# Mutations of a minibinder against an AfsR/SARP family regulator

## Starting design

The starting design is a 94-residue helical minibinder modelled against an AfsR/SARP family transcriptional regulator from an unclassified Streptomyces, possibly a single domain of it. All structures and outcomes described here are computed predictions, plausible but not experimentally verified.

Target sequence: MNEAHLAACEVRVDALLSAGRFQEAVGDAVALVEEHPYHENVHAQLMRALYASGRRAAALEVYQSLRRRMSDDLGITPSPTTRSLHHAMLQDRPAQRYLSAAGAVRCPCPAPPSAAP

Starting binder sequence: SEISELIELIEKRIEKVKKKAGKAPLAQRGIRNYRHIIRYLRWFRSYLRRKGGQPLNPQEQIIMDAVREMLKYAKKGRMLPMVLTFNDLMAALN

Backbone model:
């Protein structure tokens, strides 16, 4: 019963993220993380929601908390997908290589829809 | 014995994980890794018991050094370094 509830909540958070309703996604994802401290996907959802809300430092802390918990309890590291998400958030610097002079954190040119490097 | 103590610490961690997140895929992966380590440790413990009181040869000493290091990490609750120590041992013995 709670397994089906978790799956429905994950879908709702995905829908909120897709709709750009990031603050609502944060609220829902926080509750899921508190209930499911070892569920990697809900942590990734919270990371995305926080990052999209402009709360980069909070998103990075969610990752570190998950990583420590996985390390200390399970003797494993986060999945490649979650690590890639973390790396992307760490590399959100001004464009140093691409046409935009986001030399610190801002791209000097309009970013393409998927060009958040 | 140090081997038995390590096995017991890992078994306790398995039970803790099962209580907190038994169905989560990550928990199952972690438990599977721990059970693999326990199986090896039980085999080595039995091997040493069958060998009797003979001094450890160099390879057996390498294994015991790894067991002692693993035990040190497990006592501190640092399960990832413990698992990495085991993985390094397996790579060395290959």
């Amino acid at each position: 019963m709670n397994e089906a509830h978790l799956a429905a909540c994950e879908v709702r958070v995905d829908a909120l993220l897709s709709a750009g309703r990031f603050q609502e996604a944060v609220g829902d994802a926080v509750a899921l993380v508190e209930e499911h401290p070892y569920h990697e996907n809900v942590h990734a959802q919270l990371m995305r929601a926080l990052y999209a809300s402009g709360r980069r430092a909070a998103a990075l802390e969610v990752y570190q908390s998950l990583r420590r918990r996985m390390s200390d309890d399970l003797g494993i590291t986060p999945s490649p997908t979650t690590r890639s998400l973390h790396h992307a958030m760490l590399q959100d610097r001004p464009a140093q290589r691409y046409l935009s002079a986001a030399g610190a954190v801002r791209c000097p040119c309009p970013a393409p829809p998927s060009a958040a490097p | 014995s140090e081997i038995s103590e390590l096995i017991e610490l890992i078994e306790k961690r398995i039970e803790k994980v099962k209580k907190k997140a038994g169905k989560a895929p990550l928990a199952q992966r972690g438990i599977r890794n721990y059970r693999h380590i326990i199986r090896y440790l039980r085999w080595f413990r039995s091997y040493l018991r069958r060998k009797g009181g003979q001094p450890l040869n160099p390879q057996e000493q390498i294994i015991m050094d790894a067991v002692r290091e693993m035990l040190k990490y497990a006592k501190k609750g640092r399960m990832l370094p413990m698992v990495l120590t085991f993985n390094d041992l397996m790579a060395a013995l290959n």

The binder sits on target residues M70 to T77, where a helix runs into a loop, and on a neighbouring patch around Y38. In binder helix 1, R13, K16 and K20 form salt bridges with target D73, and V17 rests against D73 and L74. Binder A21, in the following loop, meets target Y38. Helix 2 contributes L26 and Y34 to the interface, and helix 4 contributes M79 and L80.

Each candidate is made from the best design so far and compared with it. Mutations are carried forward only where stated.

## G30→W

Binder G30, in helix 2, only grazes target L74. The G30→W substitution is predicted to reduce affinity sharply. The candidate cannot be placed reliably on the target, probably because an indole ring does not fit where helix 2 approaches it.

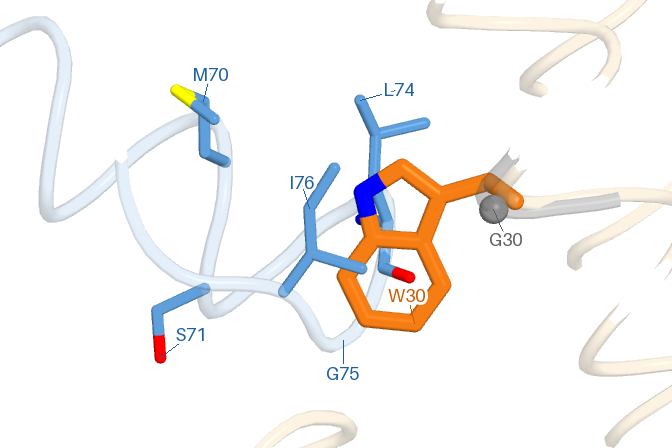
G30→W overlaid on the earlier pose, with the old residue gray, the new side chain orange and target M70, S71, L74, G75 and I76 blue. In every panel, a dashed line is a polar contact in that particular model; only those that persist from model to model count as bonds in the text.

## L26→F and L80→S

Binder L26 lies against target E40, M70 and I76. Binder L80 covers target S71 and G75 to T77, and shares a backbone hydrogen bond with S71. With this pair, predicted binding goes down steeply. No dependable complex emerges. Phenylalanine may crowd its site and serine may give up nonpolar contact, but the effects cannot be separated.

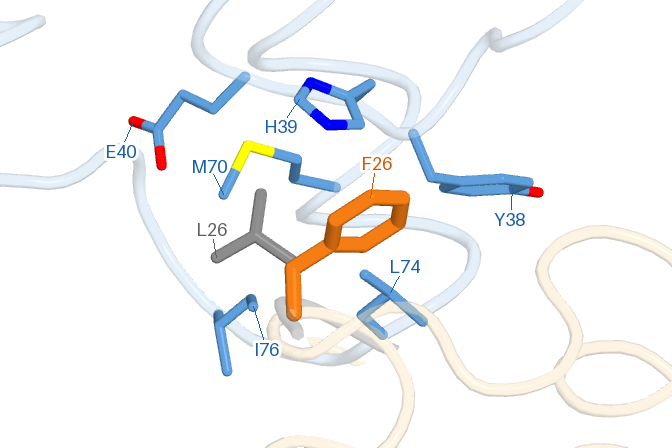
L26→F overlaid on the earlier pose, near target Y38, E40, M70 and I76.

## Y34→W and L80→Y

Binder Y34 leans on target L74 and hydrogen-bonds to the backbone of D73, L74 and G75, while binder L80 lies along target S71 and G75 to T77. The combination is predicted to be highly unfavorable for binding. Its placement is uncertain. Loss of the Y34 hydroxyl is a plausible cause, although this candidate isolates neither mutation.

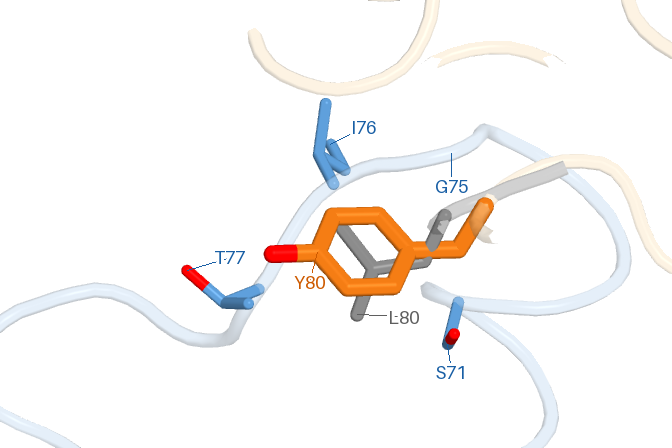
L80→Y beside target S71, G75, I76 and T77.

## G77→F

Binder G77 occupies a loop and makes marginal contact with target D72. G77→F is computed to be strongly affinity-reducing. No well-defined binding mode remains, and the original contact explains little. The loop may need a backbone conformation that glycine adopts more readily than phenylalanine.

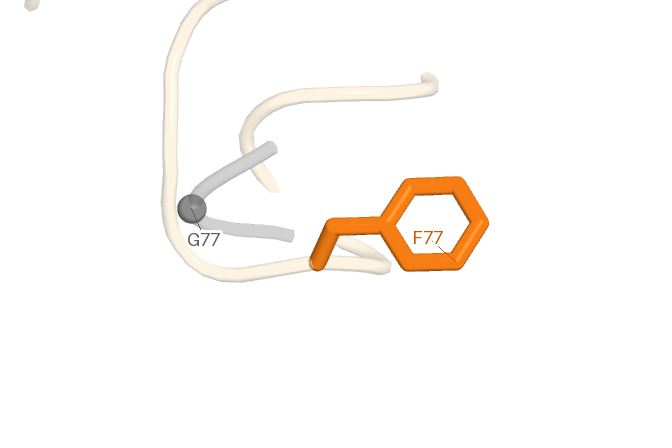
G77→F overlaid on the earlier pose, with no target residue near enough to be drawn.

## A21→D

Binder A21, in the loop after helix 1, touches target Y38. The A21→D variant is predicted to be much the stronger binder and becomes the best design so far.

D21 contacts target P37 as well as Y38. Binder V17 now also reaches Y38, and binder K20 reaches P37, although it comes near the like-charged target R69. The short acidic side chain probably helps the loop and the end of helix 1 settle against this patch.

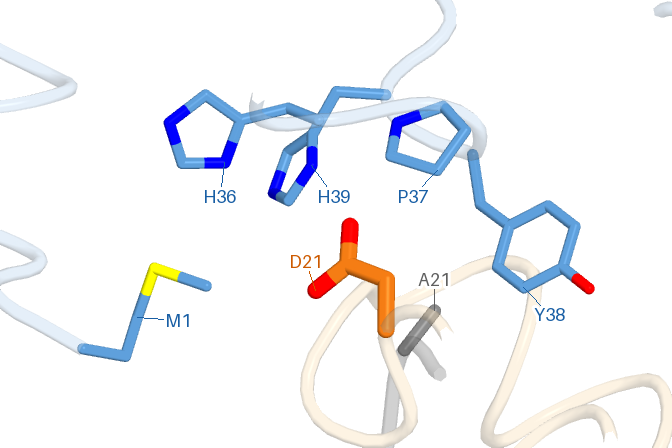
A21→D beside target H36, P37, Y38 and H39.

## Y34→S and M79→L

Binder Y34 bonds to the target backbone from D73 to G75, and binder M79 rests on target D72. Together, these mutations leave the modelled hold on the target looser.

S34 makes no stable contact, and L79 lies against target L74 and G75. Binder R13 loses its hydrogen bond to target D72, K16 its salt bridge to D73, and L80 its contact with T77. Serine is probably too short to replace tyrosine, though the shift at position 79 may contribute.

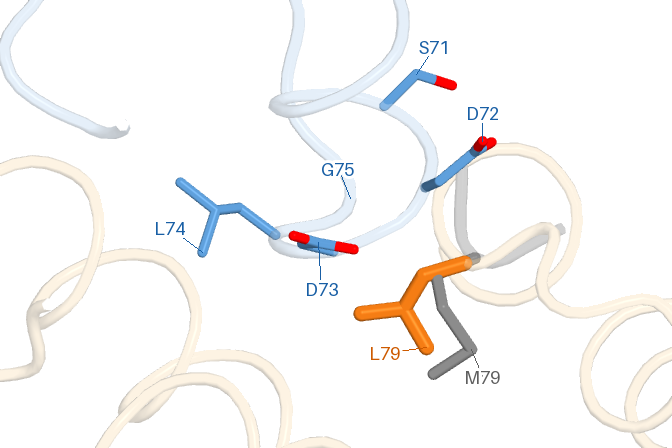
M79→L beside target residues S71 to G75.

## Y34→I and M79→H

The same binder positions change here, with Y34 facing target D73 to G75 and M79 facing D72. The substitutions are predicted to reduce affinity greatly. The candidate has no reliable bound arrangement. An isoleucine side chain cannot form hydrogen bonds, which may account for the loss, but the share due to histidine is unknown.

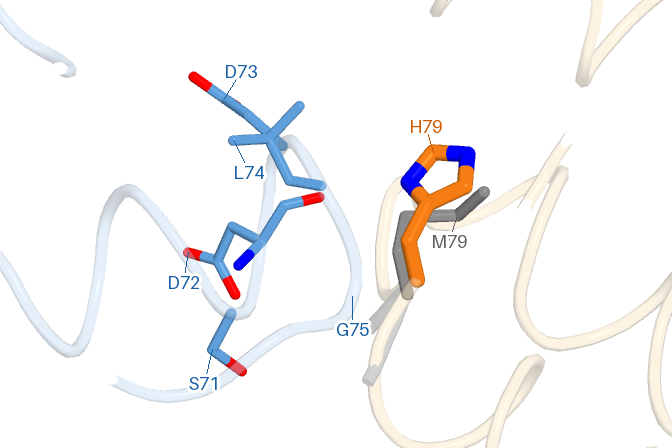
M79→H beside target residues S71 to G75.

## D21→K

Binder D21 sits against target P37 and Y38. With D21→K, computed binding falls sharply. The complex is too uncertain to assign contacts. Lysine reverses the charge and lengthens the side chain, and either change could unsettle a loop that appears to suit aspartate.

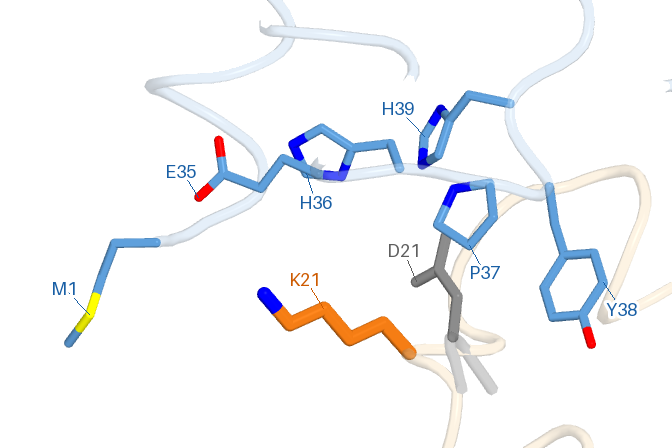
D21→K beside target M1 and E35 to H39.

## L26→E and R29→E

In binder helix 2, L26 contacts target E40, M70 and I76, while R29 only brushes I76 and T77. The pair is predicted to be favorable for binding, and both mutations are carried forward with D21.

E26 contacts target H39, E40 and M70 and hydrogen-bonds to the E40 backbone, and E29 settles against target I76. These gains apparently outweigh the proximity of E26 to the negative charge of E40. Neither mutation can be credited alone.

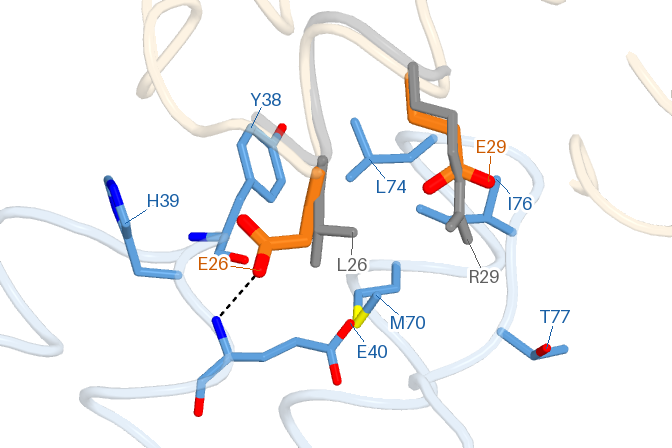
L26→E and R29→E near target H39, E40, M70, I76 and T77.

## V17→Y and L80→Y

Binder V17 is tucked against target Y38, D73 and L74, and binder L80 against target S71 and G75 to T77. The combination is modelled as strongly affinity-reducing. It yields no trustworthy pose. Tyrosine may be too large for the space valine fills, although the pair does not establish which mutation is responsible.

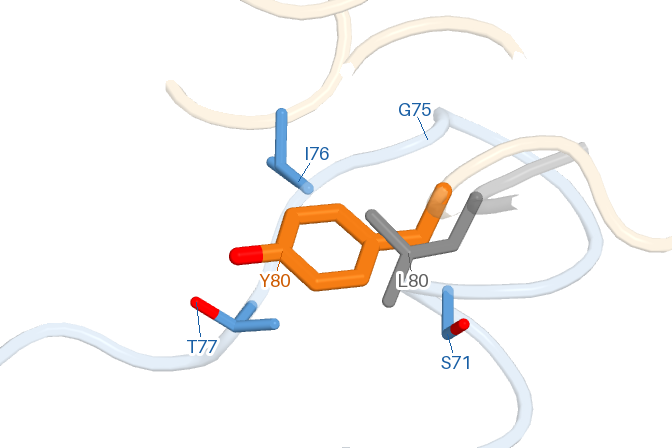
L80→Y with target S71, G75, I76 and T77.

## E26→I and Y34→H

Binder E26 hydrogen-bonds to the target backbone at E40, and binder Y34 does so from D73 to G75. Compared with the best design so far, this variant is expected to be much the weaker binder.

I26 contacts target Y38, M70, L74 and I76 but lacks the bond to E40. H34 still touches L74 but bonds only to the D73 backbone, and binder M79 gains contact with D73. The new packing probably fails to repay the hydrogen bonds lost at both positions.

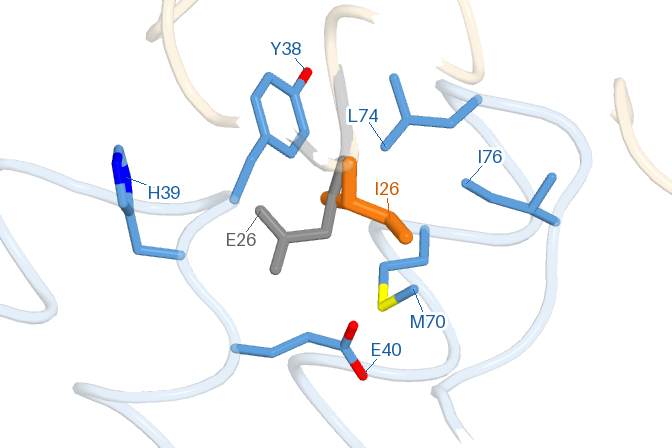
E26→I near target Y38, E40, M70, L74 and I76.

## R13→A

Binder R13 forms a salt bridge with target D73 and a hydrogen bond to the D72 backbone. R13→A leaves the predicted hold about as it was, and R13 is retained. A13 has no persistent target contact. The arginine interactions may add little net benefit because binder K16 and K20 can also pair with D73.

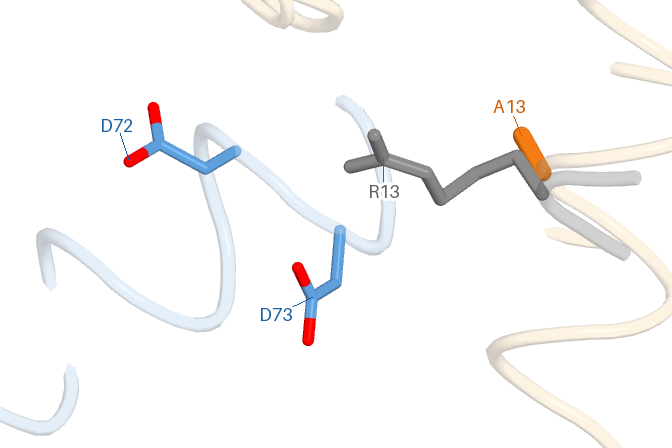
R13→A beside target D72 and D73.

## E26→Y

Binder E26 fits against target H39, E40 and M70. The E26→Y substitution is predicted to lower affinity by a large margin. No credible placement is found. The aromatic ring is probably too bulky here and may be unable to reproduce the bond to the E40 backbone.

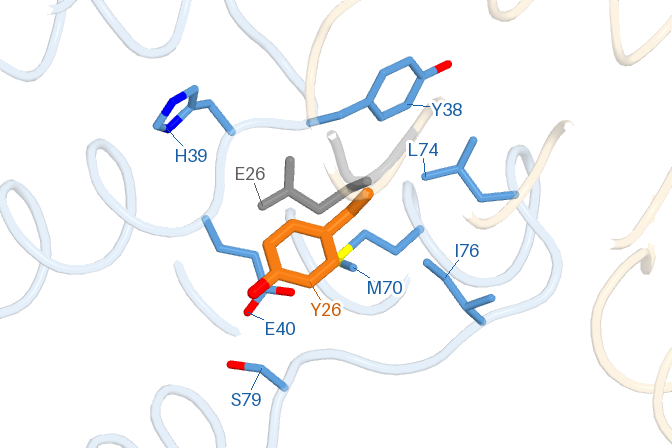
E26→Y near target Y38, H39, E40, M70 and I76.

## K20→R and D21→P

Binder K20 touches target P37 and Y38 and pairs with D73. In the best design so far, binder D21 contacts target H36 to Y38 and hydrogen-bonds to H39. With both mutations, predicted binding goes down.

R20 keeps the packing but loses the salt bridge and lies near the positive target R69. P21 only skims target E35 and P37. Binder G22 gains a backbone hydrogen bond with E35 and binder Y34 gains packing against D73, while binder E26 loses H39. Poorer loop contact and less suitable charge pairing may both contribute.

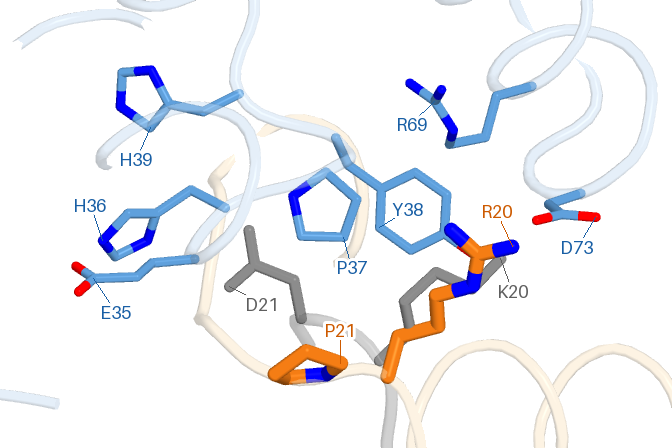
K20→R and D21→P near target E35 to H39, R69 and D73.

## K20→I and L84→N

Binder K20 spans target P37, Y38 and D73, whereas L84, in helix 4, has no lasting contact with the target. The pair is computed to be favorable for binding, and both mutations join the best design so far.

I20 keeps contact with P37 and Y38 without the salt bridge, and N84 remains outside the interface. A nonpolar side chain may suit the proline and tyrosine rings while avoiding repulsion from target R69. An indirect contribution from N84 cannot be excluded.

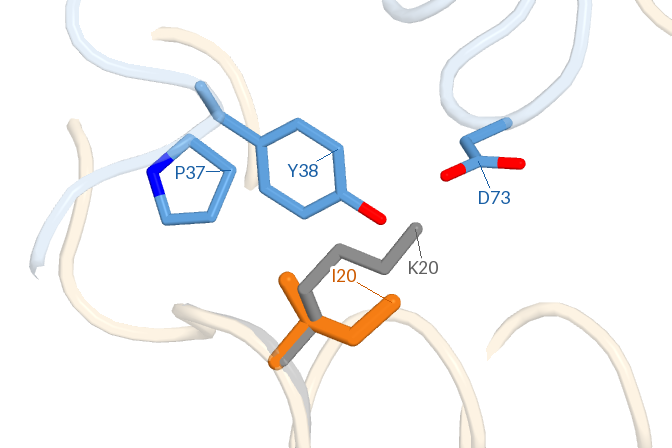
K20→I beside target P37, Y38 and D73.

## V17→L and K23→T

Binder V17 contacts target Y38, D73 and L74, and binder loop residue K23 scarcely reaches target N2. The pair is predicted to be strongly affinity-reducing.

L17 keeps the same partners, and T23 grazes target E3. However, binder K16 loses its salt bridge to target D73, I20 its contact with P37, and A27 its contact with Y38. The larger leucine may wedge its neighbours away from the target, although the loop mutation could also matter.

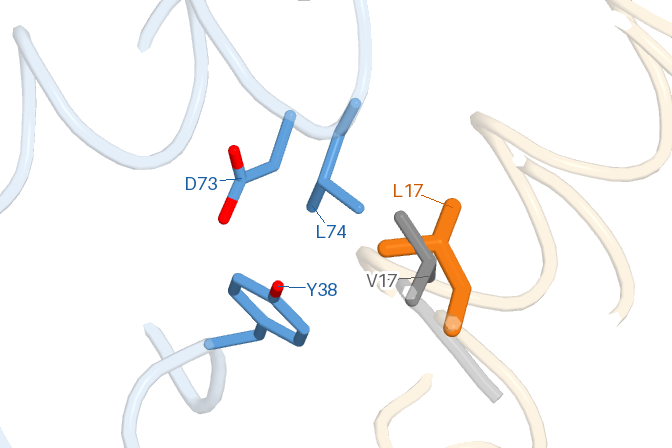
V17→L beside target Y38, D73 and L74.

## R13→K and L80→Y

Binder R13 engages target D72 and D73, and binder L80 engages target S71 and G75 to T77. The variant is predicted to be neither appreciably stronger nor weaker, and it is not carried forward.

K13 and Y80 reproduce the earlier contacts, including the backbone bond between position 80 and S71. This tolerance suggests that Y34→W and V17→Y drive the losses in the earlier candidates containing L80→Y, though the backgrounds differ.

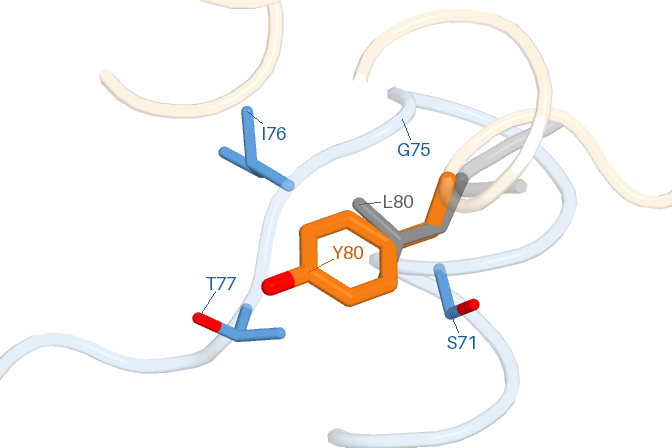
L80→Y alongside target S71, G75, I76 and T77.

## R13→N and M79→D

Binder R13 pairs with target D73 and bonds to the backbone of D72, the residue on which binder M79 rests. The mutations leave the modelled hold far looser.

N13 bonds only to the D73 backbone, and D79 touches D72 with its charge close to both target aspartates. Binder Y34 loses its bonds to target L74 and G75, and L80 loses its bond to S71. Since R13→A is about neutral in an earlier background, repulsion at position 79 is the likelier cause.

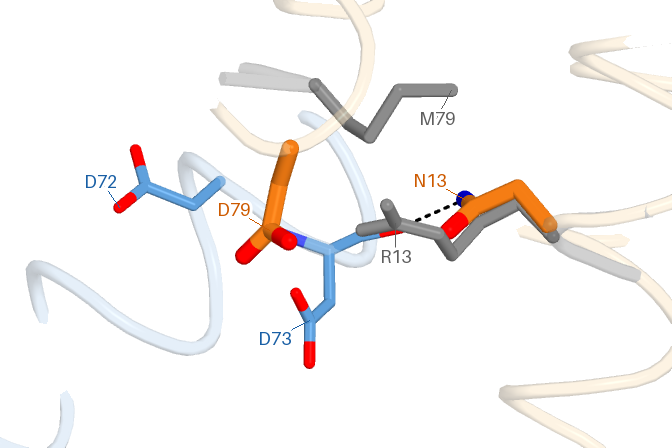
M79→D and R13→N near target D72 and D73, with the earlier binder overlaid on the new pose.

## Final design

The best design overall carries K20→I, A21→D, L26→E, R29→E and L84→N. It is predicted to bind far better than the starting design, and its interface is modelled with confidence.

Final binder sequence: SEISELIELIEKRIEKVKKIDGKAPEAQEGIRNYRHIIRYLRWFRSYLRRKGGQPLNPQEQIIMDAVREMLKYAKKGRMLPMVNTFNDLMAALN

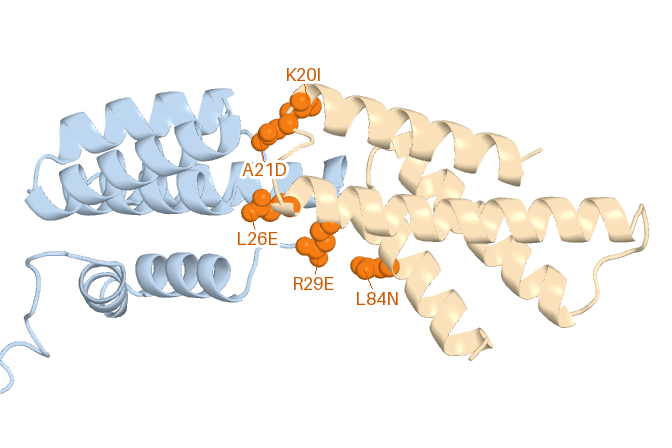
The final complex, with the target pale blue, the binder pale orange and side chains that differ from the start as orange spheres.

## What the predictions favor

Around target P37 and Y38, the predictions favor compact binder side chains: valine at 17, isoleucine at 20 and aspartate at 21, the last supported by a single mutation. Along helix 2, they favor side chains that hydrogen-bond to the target backbone, with glutamate at 26 reaching E40 and tyrosine at 34 reaching D73 to G75. Glutamate at 29 adds contact with target I76. Every candidate that replaces Y34 fares worse, though each also carries another mutation.

In helix 4, methionine at 79 suits target D72, and either leucine or tyrosine at 80 can cover the target loop while keeping the backbone bond to S71. Binder K16 supplies a positive partner for target D73, whereas position 13 is tolerant despite its contacts.

The predictions disfavor large aromatic residues at binder position 26 or in place of G30 and G77, as well as lysine at 21. Paired mutations also argue against enlarging V17, putting proline at 21, or placing a negative charge at 79 beside target D72 and D73.